# A nanobody against a Nitrosopumilus output domain-containing protein

The nanobody covers a mostly helical surface of the Nitrosopumilus output domain-containing protein, from Nitrososphaerota. An N-terminal helix supplies most of this patch, joined by a stretch from later in the chain. Nonpolar and aromatic side chains dominate, interspersed with polar and charged ones.

Target sequence: MDSSFEPYRLAVISYVELVLMRRGNTNYHLVLARLGSLYDCKIGDCYDHPQYLKTVLKDVYGEEYTSIISQIKSYLGELADVQEVIDFFKIMET

Starting nanobody: DVQLVESGGGLVQPGGSLRLSCAASGRTFDTVFMGWFRQAPGKEREFIGAISWFSGSTWYALSEYGRFTISRDNSKNTLYLQMNSLRPEDTAVYYCAALEGGIFTRAESYDYWGQGTLVTVSS

In silico complex, binder last:
Amino acid sequence: MDSSFEPYRLAVISYVELVLMRRGNTNYHLVLARLGSLYDCKIGDCYDHPQYLKTVLKDVYGEEYTSIISQIKSYLGELADVQEVIDFFKIMET
Amino acid sequence: DVQLVESGGGLVQPGGSLRLSCAASGRTFDTVFMGWFRQAPGKEREFIGAISWFSGSTWYALSEYGRFTISRDNSKNTLYLQMNSLRPEDTAVYYCAALEGGIFTRAESYDYWGQGTLVTVSS
């Protein structure tokens, strides 16, 4: 069993994708394309690069960015208290 | 709401294999993870593993469960648990569950549950 994969990464990225897809497929796919073209980053790997995700989300969503981050956090429940997740969202919110 | 129905349980000899199914219906749009749990008589419910709705990525409880594989058929809205090299200690009621938020390794985070299917491993 590959023990290097942390469940927090999978959970956080899955909630990001859920929120983006519910807001519309066009912008979701635009986010995927820009992560690939600007940073050579798949969204599943961008947990380690929150600054890339932040930049692309702000560019695509503009003023909606803050509400998107809040909505993603609403899915976390107790996961929001995990230090690695706190650190991730510290970057997303600054 | 989401409705979940497990099937495929039964009696199997040690070393045998079973494939469990979990048919999901209802409003599954908000589901983020689907998980498998089991509960042996007199024991607490044990997390087996989960699969992400959007990516299909899986995560399994610790390594002694390398015998189990989770998969999903999106066209049938069905979750599977393939169990190989079965042992008497795998005897339990097996549950599938759907998660809409929270941490997917914790049973209390799951919002919807099936009724379970019994797996008995005995010679």

All complexes here are modeled, and every binding outcome is a prediction drawn from them, not a measurement. Numbering runs sequentially along each chain, with no antibody scheme.

At the start, CDR1 and CDR2 lie along the target's N-terminal helix, where binder Asp30 forms a salt bridge with target Arg22. CDR3 reaches from that helix to target Tyr75 and Glu78. Each mutant is built on, and compared with, the best design so far, called the template.

## Gly101 to Arg

Mutating binder Gly101 to Arg gives a design predicted to bind better, which becomes the template. Glycine only grazes target Tyr15 and Tyr75. Arginine lies against Tyr75 and hydrogen bonds to the backbone of target Ser74, so both its long stem and its polar tip probably contribute.

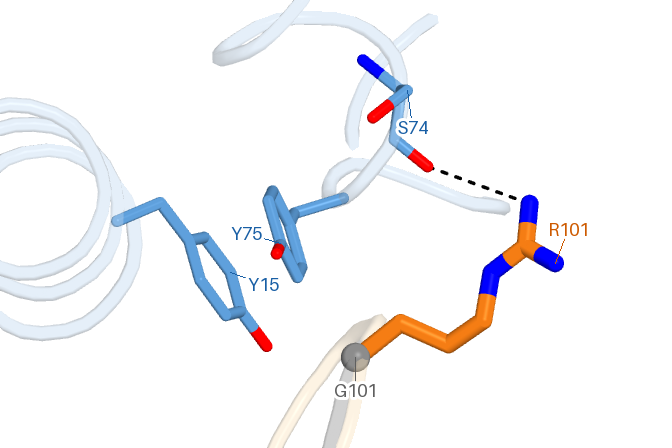
Gly101 to Arg beside target Tyr15, Ser74 and Tyr75, with the old residue gray, the new one orange and the target blue. Each close-up shows one of several predicted models, with close polar atoms joined by dashes; the text goes by what most predictions agree on, which may be fewer bonds.

## Arg101 to Gly, Phe104 to Pro

With Arg101 to Gly and Phe104 to Pro, the nanobody is far less likely to bind, by the model. No reliable complex emerges. The mutant gives up both the arginine and a ring that covers target Pro7, Leu10 and Ala11, and either loss could matter. The template stays.

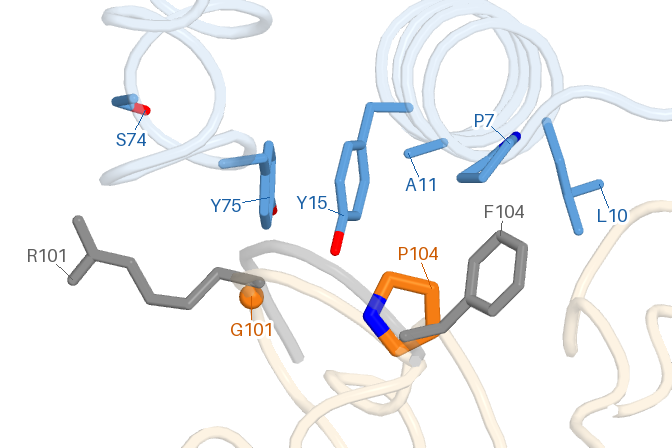
Arg101 to Gly and Phe104 to Pro, with target Pro7, Leu10, Ala11 and Tyr75.

## Ser52 to Thr, Ser55 to Asn

Ser52 to Thr and Ser55 to Asn, both in CDR2, improve predicted binding and are carried forward. Position 52 trades a hydrogen bond to target Ser14 for packing against target Leu10, while position 55 still only brushes target Glu17. Binder Val32, Phe33 and Phe54 gain packing, but the Asp30 salt bridge disappears. These mixed changes single out neither mutation.

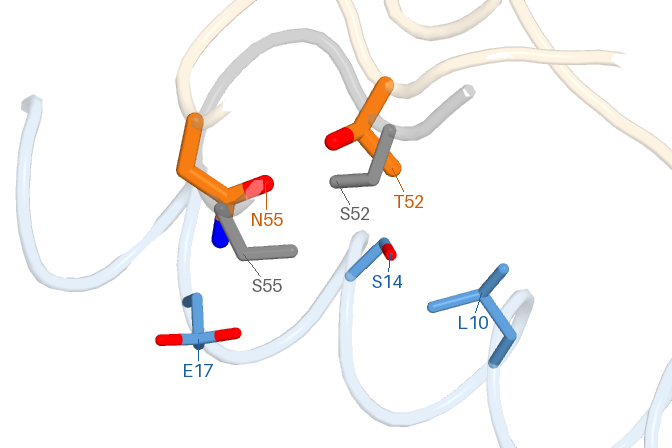
Ser52 to Thr and Ser55 to Asn near target Leu10, Ser14 and Glu17.

## Trp59 to Ile, Arg101 to Gln

The mutant combining Trp59 to Ile and Arg101 to Gln is predicted to bind far worse and is dropped. It cannot be placed on the target with confidence. In the template, the tryptophan covers target Glu6, Pro7 and Leu10 and the arginine reaches target Ser74, so two separate footholds may be weakened.

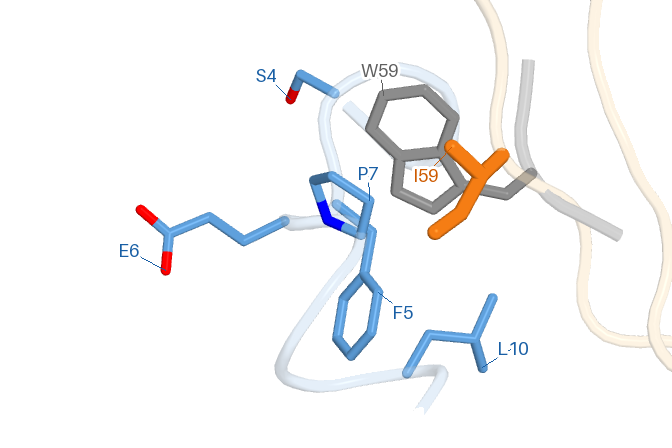
Trp59 to Ile beside target Glu6, Pro7 and Leu10.

## Trp59 to Phe, Ile103 to Leu

By the model, Trp59 to Phe with Ile103 to Leu makes binding more likely, and the template takes both. The smaller ring at 59 keeps only target Leu10. Leu103 retains isoleucine's contacts with target Glu78 and Leu79, adds Pro7 and Tyr8, and hydrogen bonds to Glu78 through its own backbone. Leucine's branching may fit better here, though its effect is not isolated.

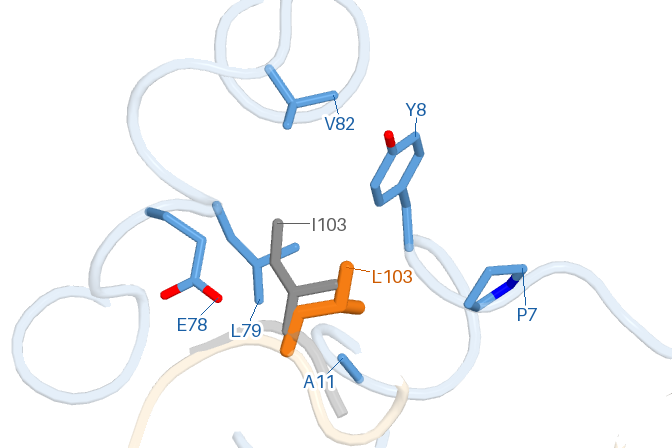
Ile103 to Leu among target Pro7, Tyr8, Glu78 and Leu79.

## Phe33 to Tyr

Phe33 to Tyr, alone in CDR1, makes predicted binding far worse, so phenylalanine stays. Packing against target Ser14 and Tyr15 gives way to a hydrogen bond with Ser14. The site probably has little room for a hydroxyl, and the new bond seems not to repay the lost packing.

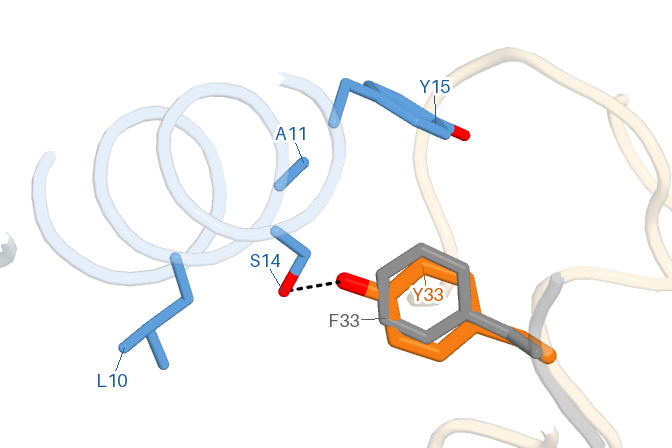
Phe33 to Tyr with target Leu10, Ala11, Ser14 and Tyr15.

## Phe54 to Ile

The Phe54 to Ile mutant is predicted to bind worse and is set aside. Isoleucine still meets target Glu17, Leu18 and Met21 but loses Ser14. Binder Asp30 regains its salt bridge, Phe33 shifts its contacts, and Val32 and Phe59 lose packing, so the cost may be spread beyond the mutated site.

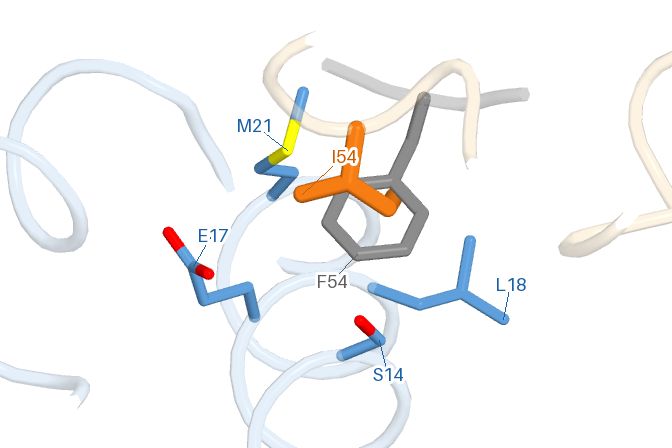
Phe54 to Ile near target Ser14, Glu17, Leu18 and Met21, with the old binder laid onto the new pose.

## Phe29 to Glu, Thr52 to Ser, Phe54 to Ile

Together, Phe29 to Glu, Thr52 to Ser and Phe54 to Ile yield a nanobody predicted to bind better, and it becomes the template. Binder Ser52 recovers its hydrogen bond to target Ser14, and Ile54 now keeps all of phenylalanine's partners. Glu29 preserves a hydrogen bond from its backbone to target Arg22, and the Asp30 salt bridge returns.

Extra negative charge near that arginine may help, as may the restored serine. Since Ile54 alone is unfavorable, its effect appears to depend on, or be outweighed by, its companions.

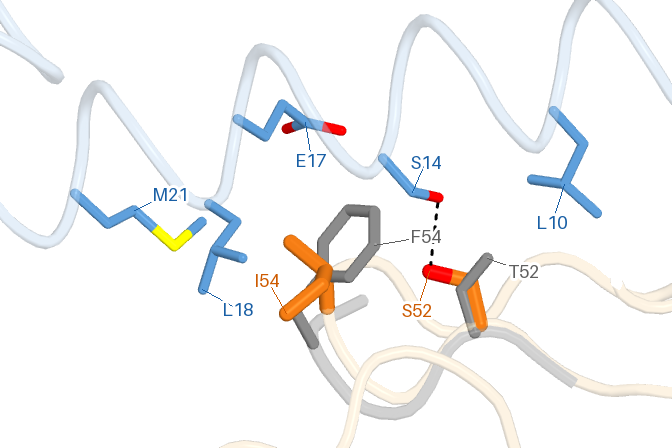
Phe54 to Ile and Thr52 to Ser near target Leu10, Ser14 and Leu18, with the old binder superposed on the new pose.

## Phe59 to Tyr

Predicted binding is about the same after binder Phe59 to Tyr, and the template keeps phenylalanine. Either ring rests on target Glu6 and Pro7, and the hydroxyl appears to add nothing.

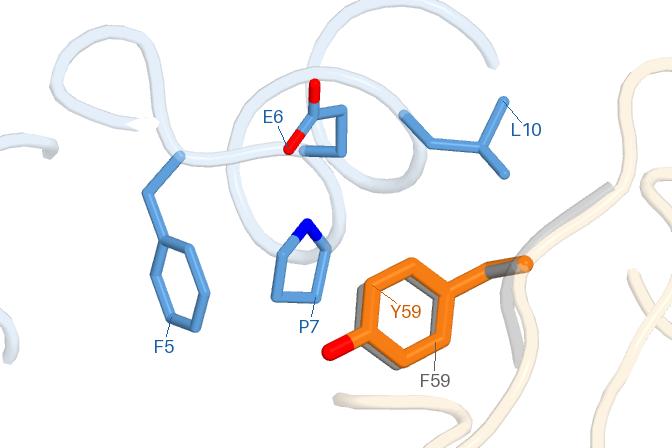
Phe59 to Tyr beside target Phe5, Glu6, Pro7 and Leu10.

## Ser52 to Thr, Leu103 to Phe, Phe104 to Leu

A mutant with Ser52 to Thr, Leu103 to Phe and Phe104 to Leu is far less likely to bind, by the model, and is discarded. Positions 52 and 103 lose their hydrogen bonds to target Ser14 and Glu78, respectively. Binder Leu104 reaches target Pro7 but no longer Leu10 or Ala11. Thr52 appears in an earlier template, which casts more suspicion on the CDR3 pair.

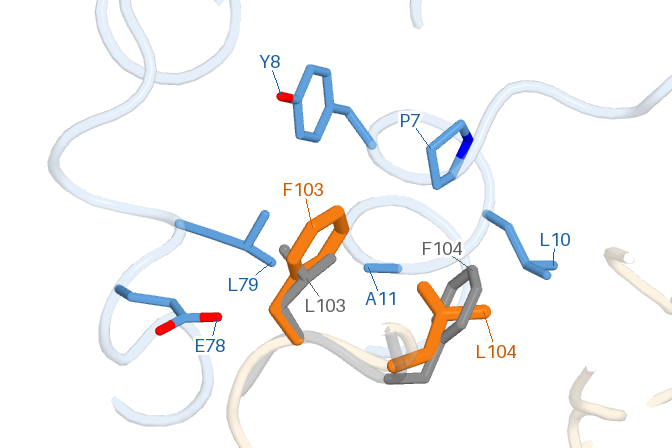
Leu103 to Phe and Phe104 to Leu with target Pro7, Leu10, Ala11 and Glu78.

## Arg101 to Gln, Thr105 to Asn

Pairing Arg101 to Gln with Thr105 to Asn worsens predicted binding, and neither is kept. Glutamine stays against target Tyr75 but lacks the bond to Ser74, perhaps because it is shorter. Asparagine meets target Pro7 as threonine does. Binder Leu103 and Arg106 also lose contacts with target Glu78, suggesting a looser CDR3.

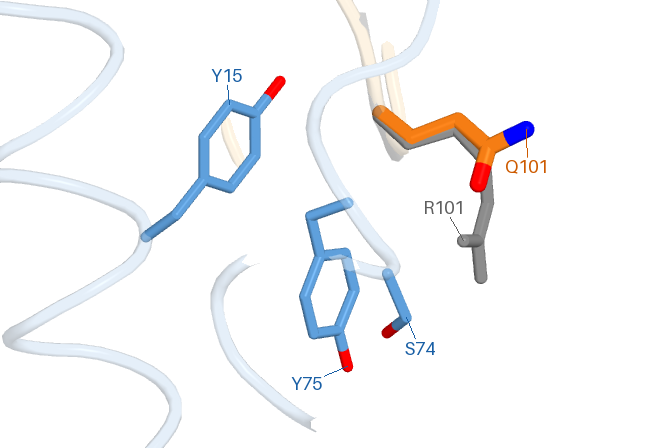
Arg101 to Gln beside target Tyr15, Ser74 and Tyr75.

## Val32 to Tyr, Arg101 to Gly

With Val32 to Tyr and Arg101 to Gly, the nanobody is predicted to bind far worse, so the template stands. Tyrosine keeps target Tyr15 and adds Leu18, Tyr75 and a hydrogen bond to Arg22. Glycine, however, forfeits the arginine's hold on target Ser74 and Tyr75, and contacts with Glu78 again fall away. Those losses may dominate, or the bulky tyrosine may carry its own cost.

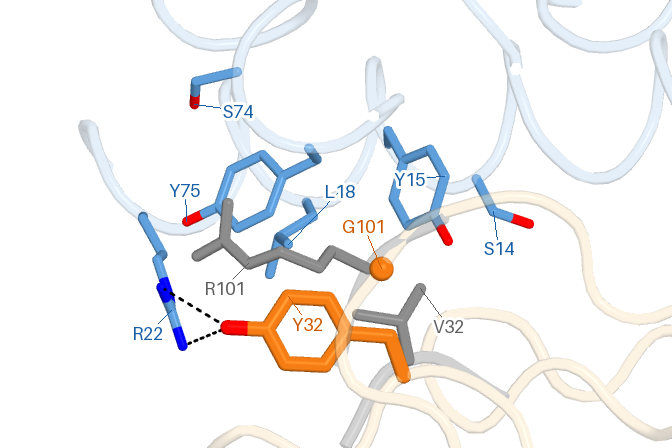
Val32 to Tyr and Arg101 to Gly with target Tyr15, Leu18, Arg22 and Tyr75.

## Asn55 to Ser, Leu103 to Ile, Phe104 to Arg

The model makes binding far less likely for Asn55 to Ser, Leu103 to Ile and Phe104 to Arg, and none is retained. There is no trustworthy complex to inspect. The template's Asn55 now hydrogen bonds to target Ser14 and Glu17, which serine may not reach, and a charge at 104 probably suits nonpolar target Pro7, Leu10 and Ala11 poorly.

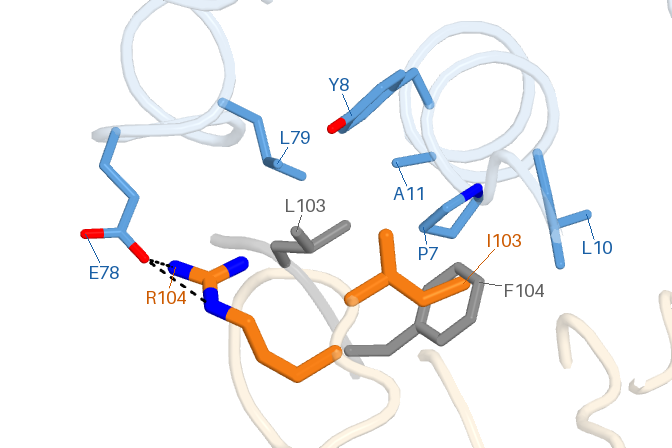
Leu103 to Ile and Phe104 to Arg with target Pro7, Leu10, Ala11 and Leu79.

## Asp30 to Lys, Ser52 to Asn

Asp30 to Lys plus Ser52 to Asn gives much worse predicted binding, leaving the template unchanged. Lysine breaks the salt bridge and brings a like charge near target Arg22, a plausible penalty. Asparagine keeps the bond to target Ser14, but binder Phe33 and Ile54 lose packing, so its extra size may also matter.

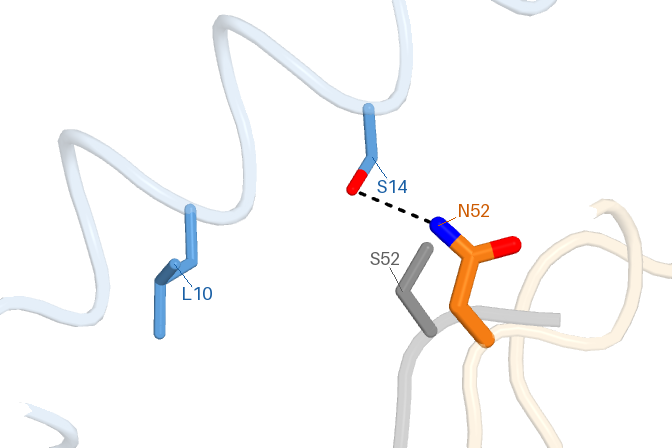
Ser52 to Asn beside target Leu10 and Ser14.

## Phe59 to Tyr, Phe104 to Pro

The mutant carrying Phe59 to Tyr and Phe104 to Pro is predicted to bind far worse and is not adopted. Tyrosine keeps target Glu6 and Pro7 and is neutral alone, which points to the proline. It scarcely reaches target Pro7, Leu10 and Ala11, and may distort the loop, since binder Leu103 loses its backbone bond to target Glu78.

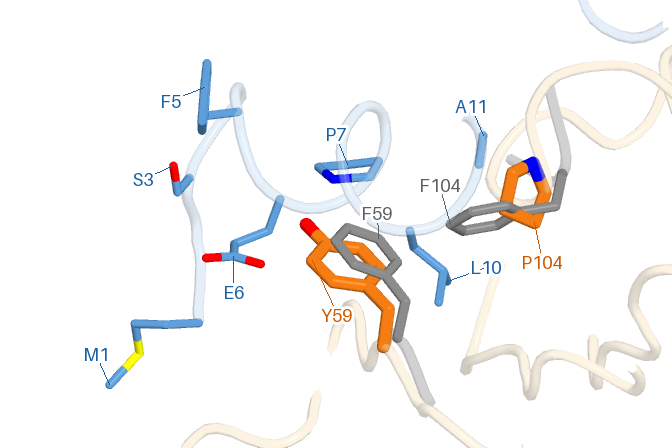
Phe59 to Tyr and Phe104 to Pro with target Glu6, Pro7, Leu10 and Ala11.

## Asn55 to Gln, Leu103 to Lys

After Asn55 to Gln and Leu103 to Lys, binding is less likely by the model, and the template holds. The longer amide loses the hydrogen bonds to target Ser14 and Glu17. Lysine lies against target Glu78 and Leu79 without forming a salt bridge, and gives up Tyr8 and the backbone bond to Glu78. Either mutation could be responsible.

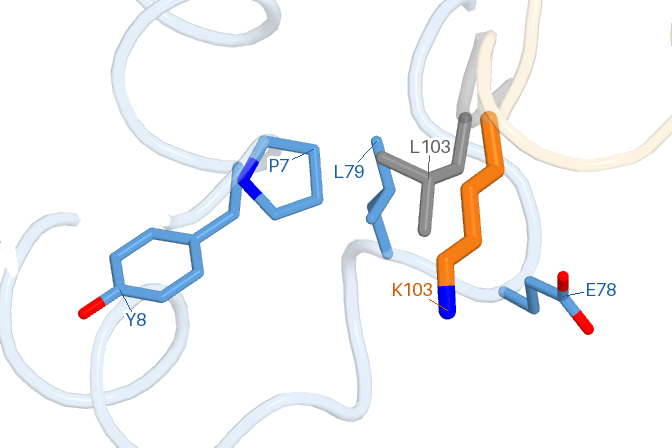
Leu103 to Lys among target Pro7, Tyr8, Glu78 and Leu79.

## The best design and what the target favors

The best design carries Phe29 to Glu, Phe54 to Ile, Ser55 to Asn, Trp59 to Phe, Gly101 to Arg and Ile103 to Leu. It is predicted to bind far better than the start, with a confidently modeled interface.

Its sequence: DVQLVESGGGLVQPGGSLRLSCAASGRTEDTVFMGWFRQAPGKEREFIGAISWINGSTFYALSEYGRFTISRDNSKNTLYLQMNSLRPEDTAVYYCAALERGLFTRAESYDYWGQGTLVTVSS

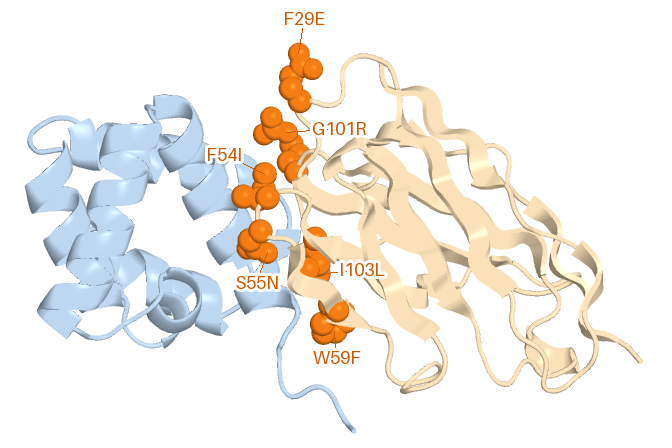
The whole final complex, with the target pale blue, the binder pale orange and side chains that differ from the start as orange spheres.

In CDR3, the predictions favor Arg101 against target Ser74 and Tyr75, the only gain shown by a lone mutation. They also favor leucine at 103, between target Tyr8, Glu78 and Leu79, and a phenyl ring at 104 over target Pro7, Leu10 and Ala11. Every mutant replacing that ring fares far worse, though each carries other changes.

Along the N-terminal helix, the predictions favor acidic binder residues at 29 and 30 near target Arg22, phenylalanine at 33, and short hydrogen-bonding side chains at 52 and 55 near target Ser14. Binder position 54 takes a nonpolar side chain, with isoleucine accepted alongside Glu29 and Ser52, and position 59 takes phenylalanine or tyrosine about equally.

The clearest thing to avoid is a hydroxyl on the binder's ring at 33. The combined mutants also argue against positive charge at binder positions 30, 103 or 104, proline at 104, and a shorter side chain at 101.